A binder for this site had to cover exposed hydrocarbon on a set of helices while accommodating the charged and polar side chains around it. The target was a VbhA family antitoxin protein from Actinomycetes, and the binder was an 89-residue minibinder.

Target sequence: MTGMQLEERWPDLFEGLDEGQRDRIIEACADNWHEGWEPNREDLAFLVMRVRGQITTQEYLHRILKRAGVDAVAAHV

Starting binder sequence: SKKEERREEIRESAMYIAKAIAKGNPETEEIVFDFFVKIGETITEEEFLKIQEEFIKKYSNKILSKKKIIYLSNQLRTLFQPRKLAELN

Modelled complex:
């Protein structure tokens, strides 16, 4: 049990996940929460997309860098 | 092997983050790269927290704010430790 209530707050993000995927996401978020992360839909959605294989690792990293306020301007060649 | 593939993915991820943060500064790039490689390679939560604390102490508000360091390092560790807690339970 956690105080985050992720599935109750955003049940649509958990639709179609198998039990292992769901548990992995909840445990990962619990770790972040204990380190001061505020639960939010946007971060959870990016994690879910990566777990489901809908985005690549690089795409996930781009999004979390943007969320952290690091201007990850793609290096223009 | 799967262990070597994971290590290479950690390094690639760490370099991607380091380049985004360093913006062409090679000294900063190396510092950030080494940090995120260590973060991705951590086995225990205790080891992770120690590495994170040391980096915050030395580089908070010089390279990144404390909040950004915590957020990015937690998210990277989450990516490479997806089943650690489940496997230990």
């Amino acid at each position: 049990m956690t105080g985050m209530q992720l599935e109750e707050r955003w049940p649509d993000l958990f639709e179609g996940l198998d039990e292992g995927q769901r548990d992995r996401i909840i445990e990962a978020c619990a770790d972040n929460w204990h380190e001061g992360w505020e639960p939010n839909r946007e971060d959870l959605a990016f994690l879910v997309m990566r777990v489901r294989g809908q985005i690549t690792t690089q795409e996930y990293l781009h999004r979390i860098l943007k969320r952290a306020g690091v201007d990850a301007v793609a290096a223009h060649v | 092997s799967k262990k070597e593939e994971r290590r290479e993915e950690i390094r690639e991820s760490a370099m991607y983050i380091a380049k985004a943060i360093a913006k062409g500064n090679p000294e900063t790039e190396e510092i950030v790269f080494d940090f995120f490689v260590k973060i991705g390679e951590t086995i225990t939560e205790e080891e992770f927290l120690k590495i994170q604390e040391e980096f915050i102490k030395k580089y908070s508000n010089k390279i990144l704010s404390k909040k950004k360091i915590i957020y990015l390092s937690n998210q990277l560790r989450t990516l490479f430790q997806p089943r650690k807690l489940a496997e230990l339970n």

In the starting model, binder helix 1 lay against target Leu61 and Leu65, helix 3 faced target Glu35, and helix 4 ran from target Ala68 toward Ala28 before ending in a loop near target Arg24. Nothing was measured in the laboratory: all structures were predicted, and each effect was judged from the computed score of the interface. Every step introduced mutations into the running best binder and was compared with it.

## Step 1: I17V and L72R

Binder Ile17 (helix 1) lay against target Leu61 and Leu65, and Leu72 (helix 4) against target Ile64, Leu65 and Ala68. With I17V and L72R, predicted binding was much weaker, and both were discarded. The complex could not be modelled reliably. A charge on this nonpolar patch was a plausible cause, although the shorter valine may have contributed.

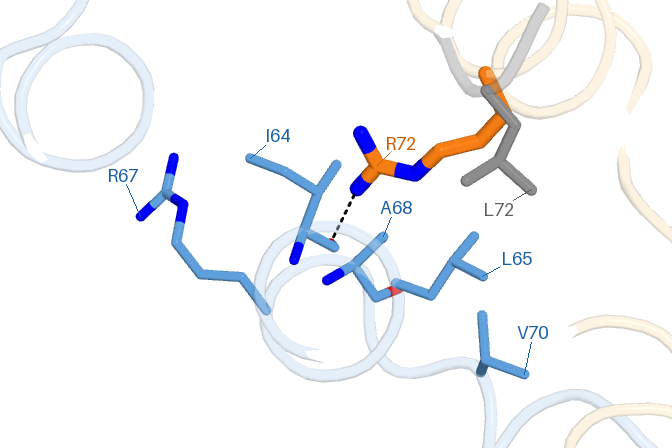
L72R with target Ile64, Leu65, Arg67, Ala68 and Val70; close-ups show the old side chain in gray, the new in orange and target residues in blue. Throughout, dashed lines are the polar contacts of just the one model drawn; some don't hold up in repeat predictions, and the text doesn't count them.

## Step 2: A86K

Binder Ala86, in the terminal loop, had no consistent contact with the target. A86K left predicted binding essentially unchanged and was not adopted. Lysine found no steady partner either, which probably explained the indifference.

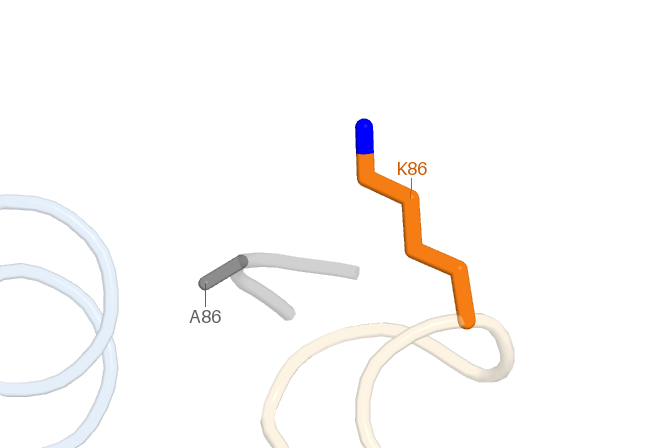
A86K, with the old binder superimposed on the new pose and no target residue near enough to draw.

## Step 3: Y71H

Binder Tyr71 (helix 4) touched target Trp37, Ile64, Arg67 and Ala68 and hydrogen-bonded to target Asp43. Y71H was computed to be unfavorable and was rejected. No dependable pose emerged. The smaller histidine presumably could not both cover this surface and reach the carboxylate.

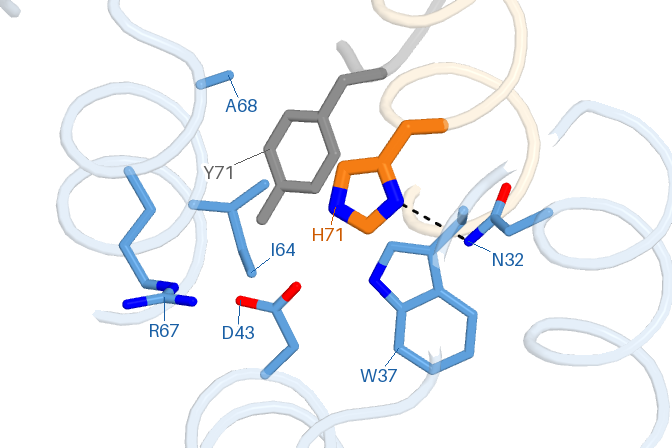
Y71H with target Asn32, Trp37, Asp43, Ile64, Arg67 and Ala68.

## Step 4: E45K and L76F

Binder Glu45 (helix 3) sat near the like charges of target Asp31 and Glu35, while Leu76 (helix 4) only grazed target Leu61. E45K with L76F was far superior by the score and became the running best. Lys45 merely brushed target Asp31 and His34, Phe76 rested against target Leu61, and binder Lys84 gained contact with target Arg24. Relief of repulsion and fuller nonpolar packing were both plausible, but their shares could not be separated.

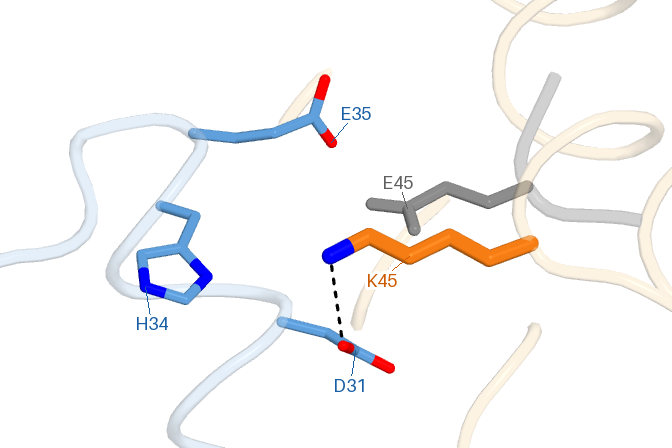
E45K with target Asp31, His34 and Glu35.

## Step 5: I70R

Binder Ile70 (helix 4) made marginal contact with target Glu35. I70R was computed to be strongly unfavorable and was dropped. The binder's placement became uncertain, despite the opposite charge nearby. The contacts did not explain this, though isoleucine may have supported the binder's own fold.

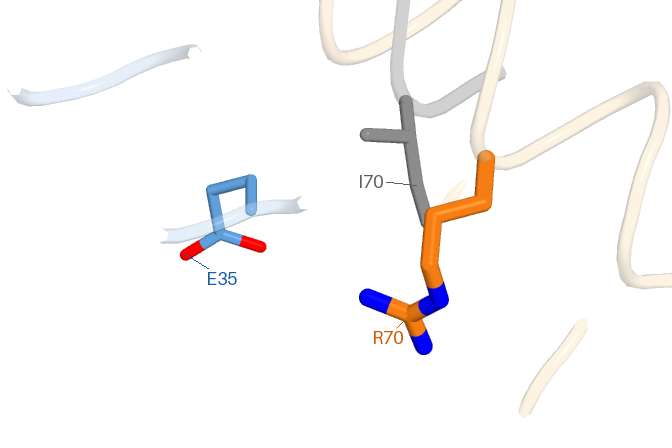
I70R with target Glu35.

## Step 6: K84L and L88D

In the binder's terminal loop, Lys84 lay against target Arg24 and Leu88 against target Val51. K84L with L88D scored about level with the running best, which was retained. Leu84 reached target Leu47 and Val51 and formed a backbone hydrogen bond with target Arg24, while Asp88 held no steady contact. Binder Leu85 also met target Val51, so the loop seemed to exchange one set of contacts for another.

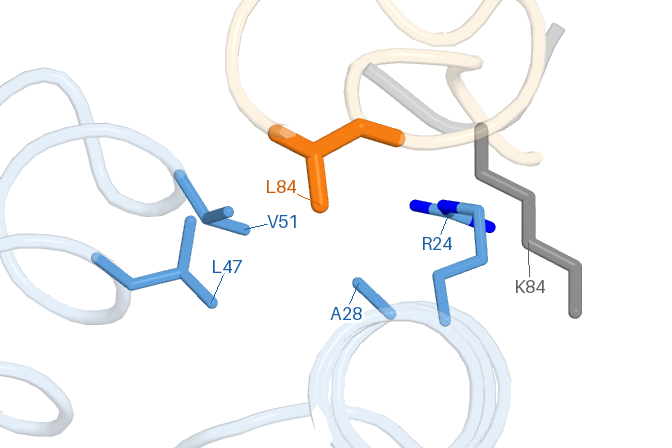
K84L with target Arg24, Ala28, Leu47 and Val51, the old binder superimposed on the new pose.

## Step 7: L49M and Y71Q

Binder Leu49 (helix 3) rested on target Glu35, and Tyr71 hydrogen-bonded to target Asp43 while covering target Ile64, Arg67 and Ala68. Predicted binding fell sharply with L49M and Y71Q, and neither was kept. Met49 only skimmed target Glu35, and Gln71 retained just a faint contact with target Ala68. Given step 3, loss of the tyrosine was probably at least partly responsible.

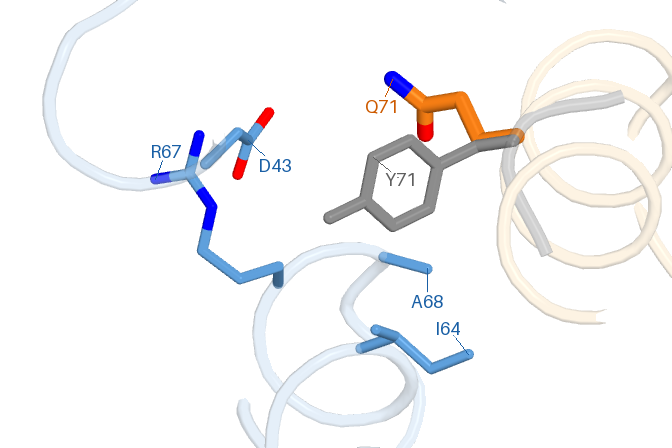
Y71Q with target Asp43, Ile64, Arg67 and Ala68.

## Step 8: Q52R and Q75M

Binder Gln52 (helix 3) hydrogen-bonded to target Glu35, and Gln75 (helix 4) hydrogen-bonded to target Tyr60 and touched target Ile64. Predicted binding was stronger with Q52R and Q75M, and both entered the running best. Arg52 bonded to the backbone of target Glu35. Met75 spread across target Asp43, Leu47, Tyr60 and Ile64, with a backbone hydrogen bond to Tyr60. A flexible nonpolar chain in this groove and a cation near the acidic patch could each have helped.

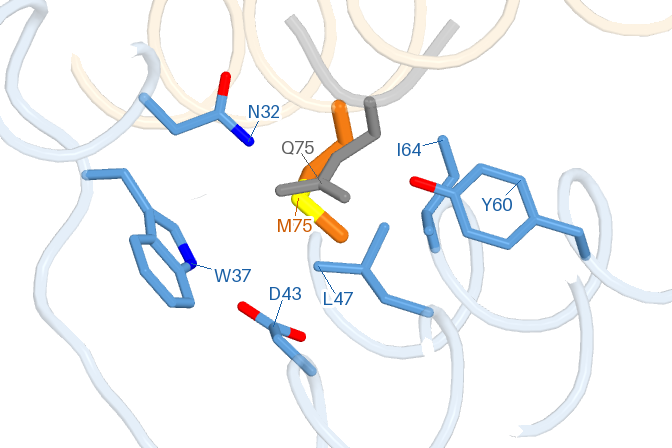
Q75M with target Asn32, Trp37, Asp43, Leu47, Tyr60 and Ile64.

## Step 9: I17V and N89G

Binder Ile17 contacted target Leu61 and Leu65, whereas the terminal Asn89 had no steady partner. I17V with N89G proved inferior by the score and was set aside. Val17 still met both leucines, and Gly89 grazed target Arg50. The contacts offered no clear explanation, although valine has one carbon fewer to bury.

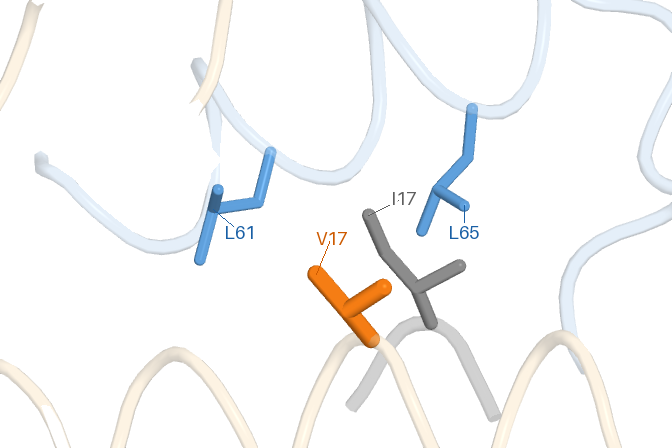
I17V with target Leu61 and Leu65.

## Step 10: S13G

Binder Ser13 (helix 1) lightly touched target Thr57 and Leu61. S13G gave weaker predicted binding, so serine stayed. Gly13 only brushed target Leu61, and binder Ile21 lost target Val70, although Thr78 gained target Leu47. Glycine, a poor helix former, may have loosened helix 1.

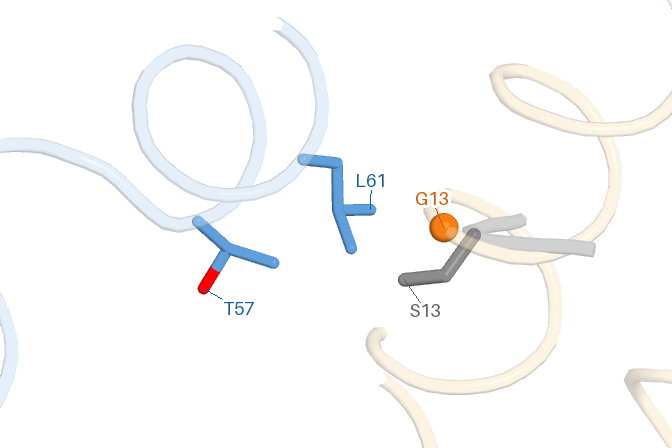
S13G with target Thr57 and Leu61.

## Step 11: A20S and F76M

Binder Ala20 (helix 1) sat against target Leu65, and Phe76 against target Leu61. Together, A20S and F76M were computed to be unfavorable and were not carried forward. Ser20 instead met target Ala72 and hydrogen-bonded to the backbone of target Val73. Met76 made only glancing contact with target Leu61 and Ile64, and binder Ile17 lost target Leu61. New polar contacts apparently did not compensate for poorer coverage of the leucines.

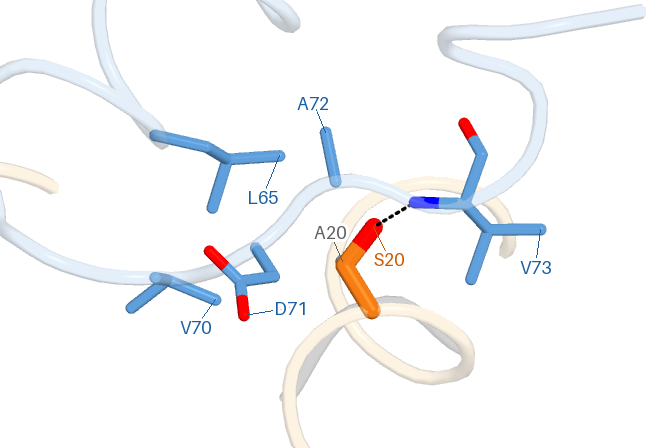
A20S with target Leu65, Val70, Asp71, Ala72 and Val73.

## Step 12: T78I

Binder Thr78 (helix 4) hydrogen-bonded to target Asn32. By the calculation, T78I was expected to enhance affinity, and it joined the running best. Ile78 gave up that bond but nestled against target Ala28, Cys29, Asn32 and Leu47. Binder Asn74 also gained contact with target Trp37, and Lys84 and Leu85 with target Arg24. Filling this largely nonpolar pocket seemed to be worth more than the hydroxyl.

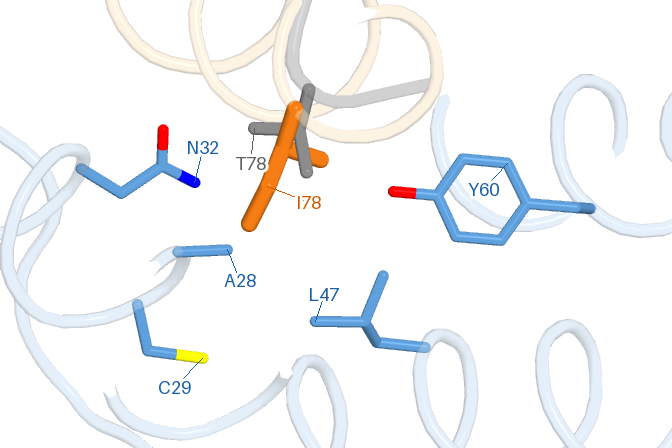
T78I with target Ala28, Cys29, Asn32, Leu47 and Tyr60.

## Step 13: R52P and R83Q

Binder Arg52 hydrogen-bonded to the backbone of target Glu35, and Arg83, in the loop, grazed target Arg24. R52P with R83Q was far inferior by the score and was rejected. Pro52 had no steady contact, and Gln83 remained marginal. Binder Asn74 lost its hold on target Glu35, and Lys84 its bond to target Arg24. Proline was the likelier cause, since it donates no hydrogen bond and tends to distort helices.

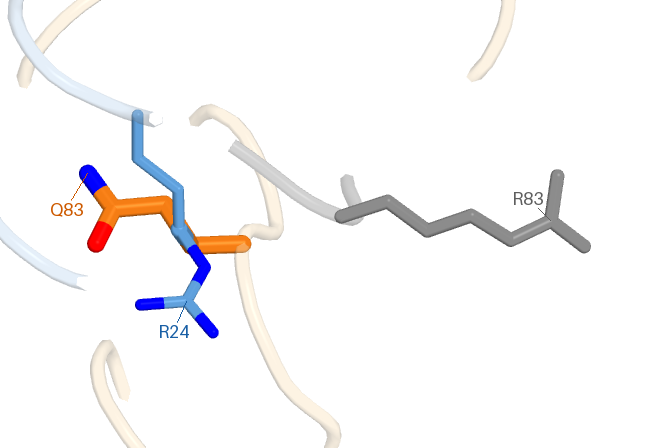
R83Q with target Arg24.

## Step 14: R52Q and R77E

Binder Arg52 bonded to the backbone of target Glu35, while Arg77 (helix 4) formed a salt bridge with its side chain. Predicted binding was much weaker after R52Q and R77E, and both arginines were retained. The resulting pose was unreliable. Earlier designs had accommodated Gln52, so repulsion between binder Glu77 and target Glu35 was the more likely, though untested, explanation.

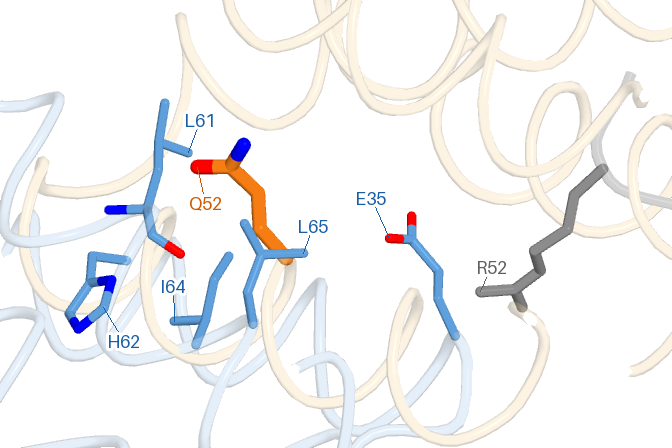
R52Q with target Glu35, Leu61, His62, Ile64 and Leu65, the variant superimposed on the earlier design's pose.

## Step 15: E87D and L88Y

In the binder's loop, Glu87 skimmed target Arg24, and Leu88 lay against target Arg24 and Val51. Modelling indicated that E87D with L88Y would reduce affinity, and the pair was dropped. Neither new residue held a steady contact. Binder Lys45 and Arg77 gained salt bridges to target Glu35 and Asp31, respectively, but Phe48 and Asn74 lost packing on target Glu35. The new ion pairs apparently did not offset the lost packing.

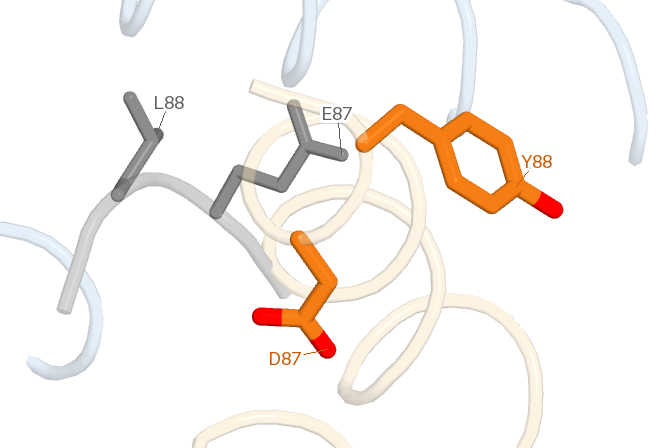
L88Y and E87D, with the old binder superimposed on the new pose and no target residue near enough to draw.

## Step 16: L72M and F76L

Binder Leu72 covered target Ile64, Leu65 and Ala68, and Phe76 covered target Leu61. L72M with F76L was computed to be highly unfavorable and was discarded. Met72 kept the same partners, but Leu76 scarcely reached target Leu61. Binder Ile17 lost target Leu65, and Arg77 lost its salt bridge to target Glu35. Steps 4 and 11 also suggested a preference for the aromatic ring at position 76, although it was never changed alone.

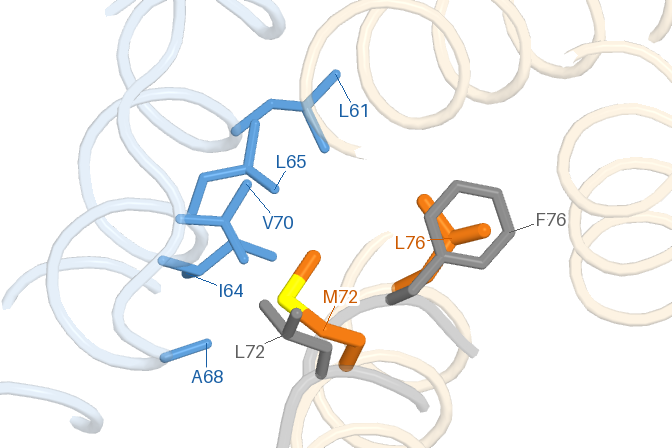
L72M and F76L with target Leu61, Ile64, Leu65, Ala68 and Val70.

## Step 17: Y16D

Binder Tyr16 (helix 1) lay across target Gln58, Leu61, His62 and Leu65. Y16D weakened predicted binding and was not kept. Asp16 made only slight contact with target Gln58 and Leu61, and contacts around target Glu35 rearranged. A short, charged side chain was probably a poor cover for the leucines.

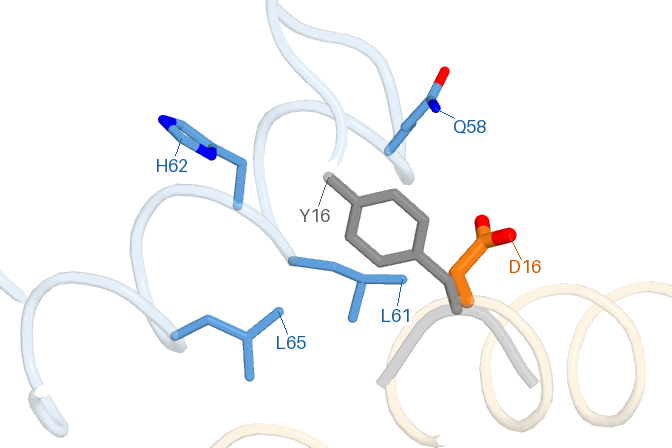
Y16D with target Gln58, Leu61, His62 and Leu65.

## Step 18: R52M and M75K

Binder Arg52 bonded to the backbone of target Glu35, and Met75 lay among target Trp37, Asp43, Tyr60 and Ile64. R52M with M75K scored far below the running best and was rejected. Met52 only brushed target Glu35, to which binder Asn74 lost its hydrogen bond. Lys75 kept most of methionine's contacts and added a hydrogen bond to target Asn32. Burying its charge, losing the arginine, or both could have accounted for the decline.

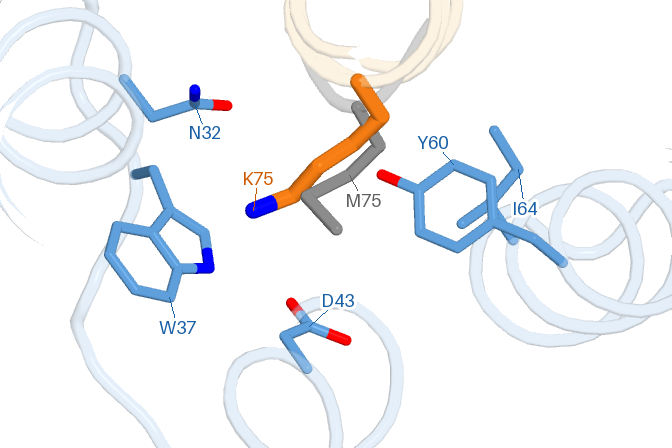
M75K with target Asn32, Trp37, Asp43, Tyr60 and Ile64.

## Final design and site preferences

The best design overall came from step 12 and carried E45K, Q52R, Q75M, L76F and T78I. Its interface was modelled with confidence, and its predicted binding was much stronger than that of the starting binder.

Final binder sequence: SKKEERREEIRESAMYIAKAIAKGNPETEEIVFDFFVKIGETITKEEFLKIREEFIKKYSNKILSKKKIIYLSNMFRILFQPRKLAELN

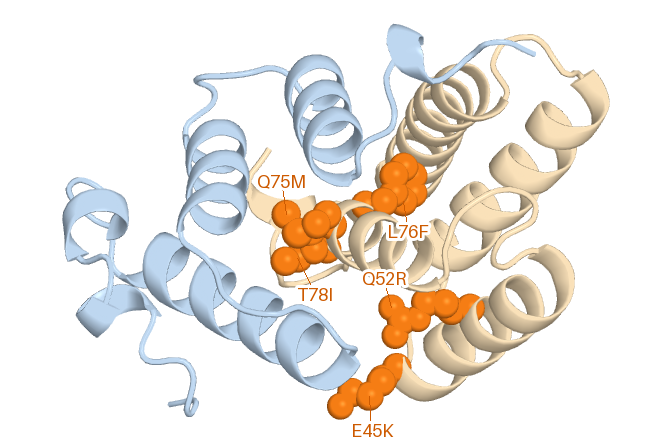
The final complex, with the target in pale blue, the binder in pale orange and side chains that differ from the start as orange spheres.

The predictions favored broad nonpolar coverage of target Leu61, Ile64 and Leu65, supplied by binder Tyr16, Ile17, Ala20, Leu72 and Phe76. They also favored tyrosine at binder position 71, spanning the surface to target Asp43, methionine at 75 beside target Tyr60, and isoleucine at 78 in the pocket at target Ala28 and Leu47. Near target Asp31 and Glu35, the preferred design presented cations at binder positions 45, 52 and 77. Support was most direct for positions 16, 71 and 78, which were mutated singly.

The predictions disfavored charges on the nonpolar core, smaller replacements for its aromatic residues, acids facing target Glu35, and glycine or proline within the contacting helices. Positive charge did not help everywhere, as arginine at binder position 70 showed. The terminal loop tolerated some changes, but the predictions favored keeping a leucine against target Val51.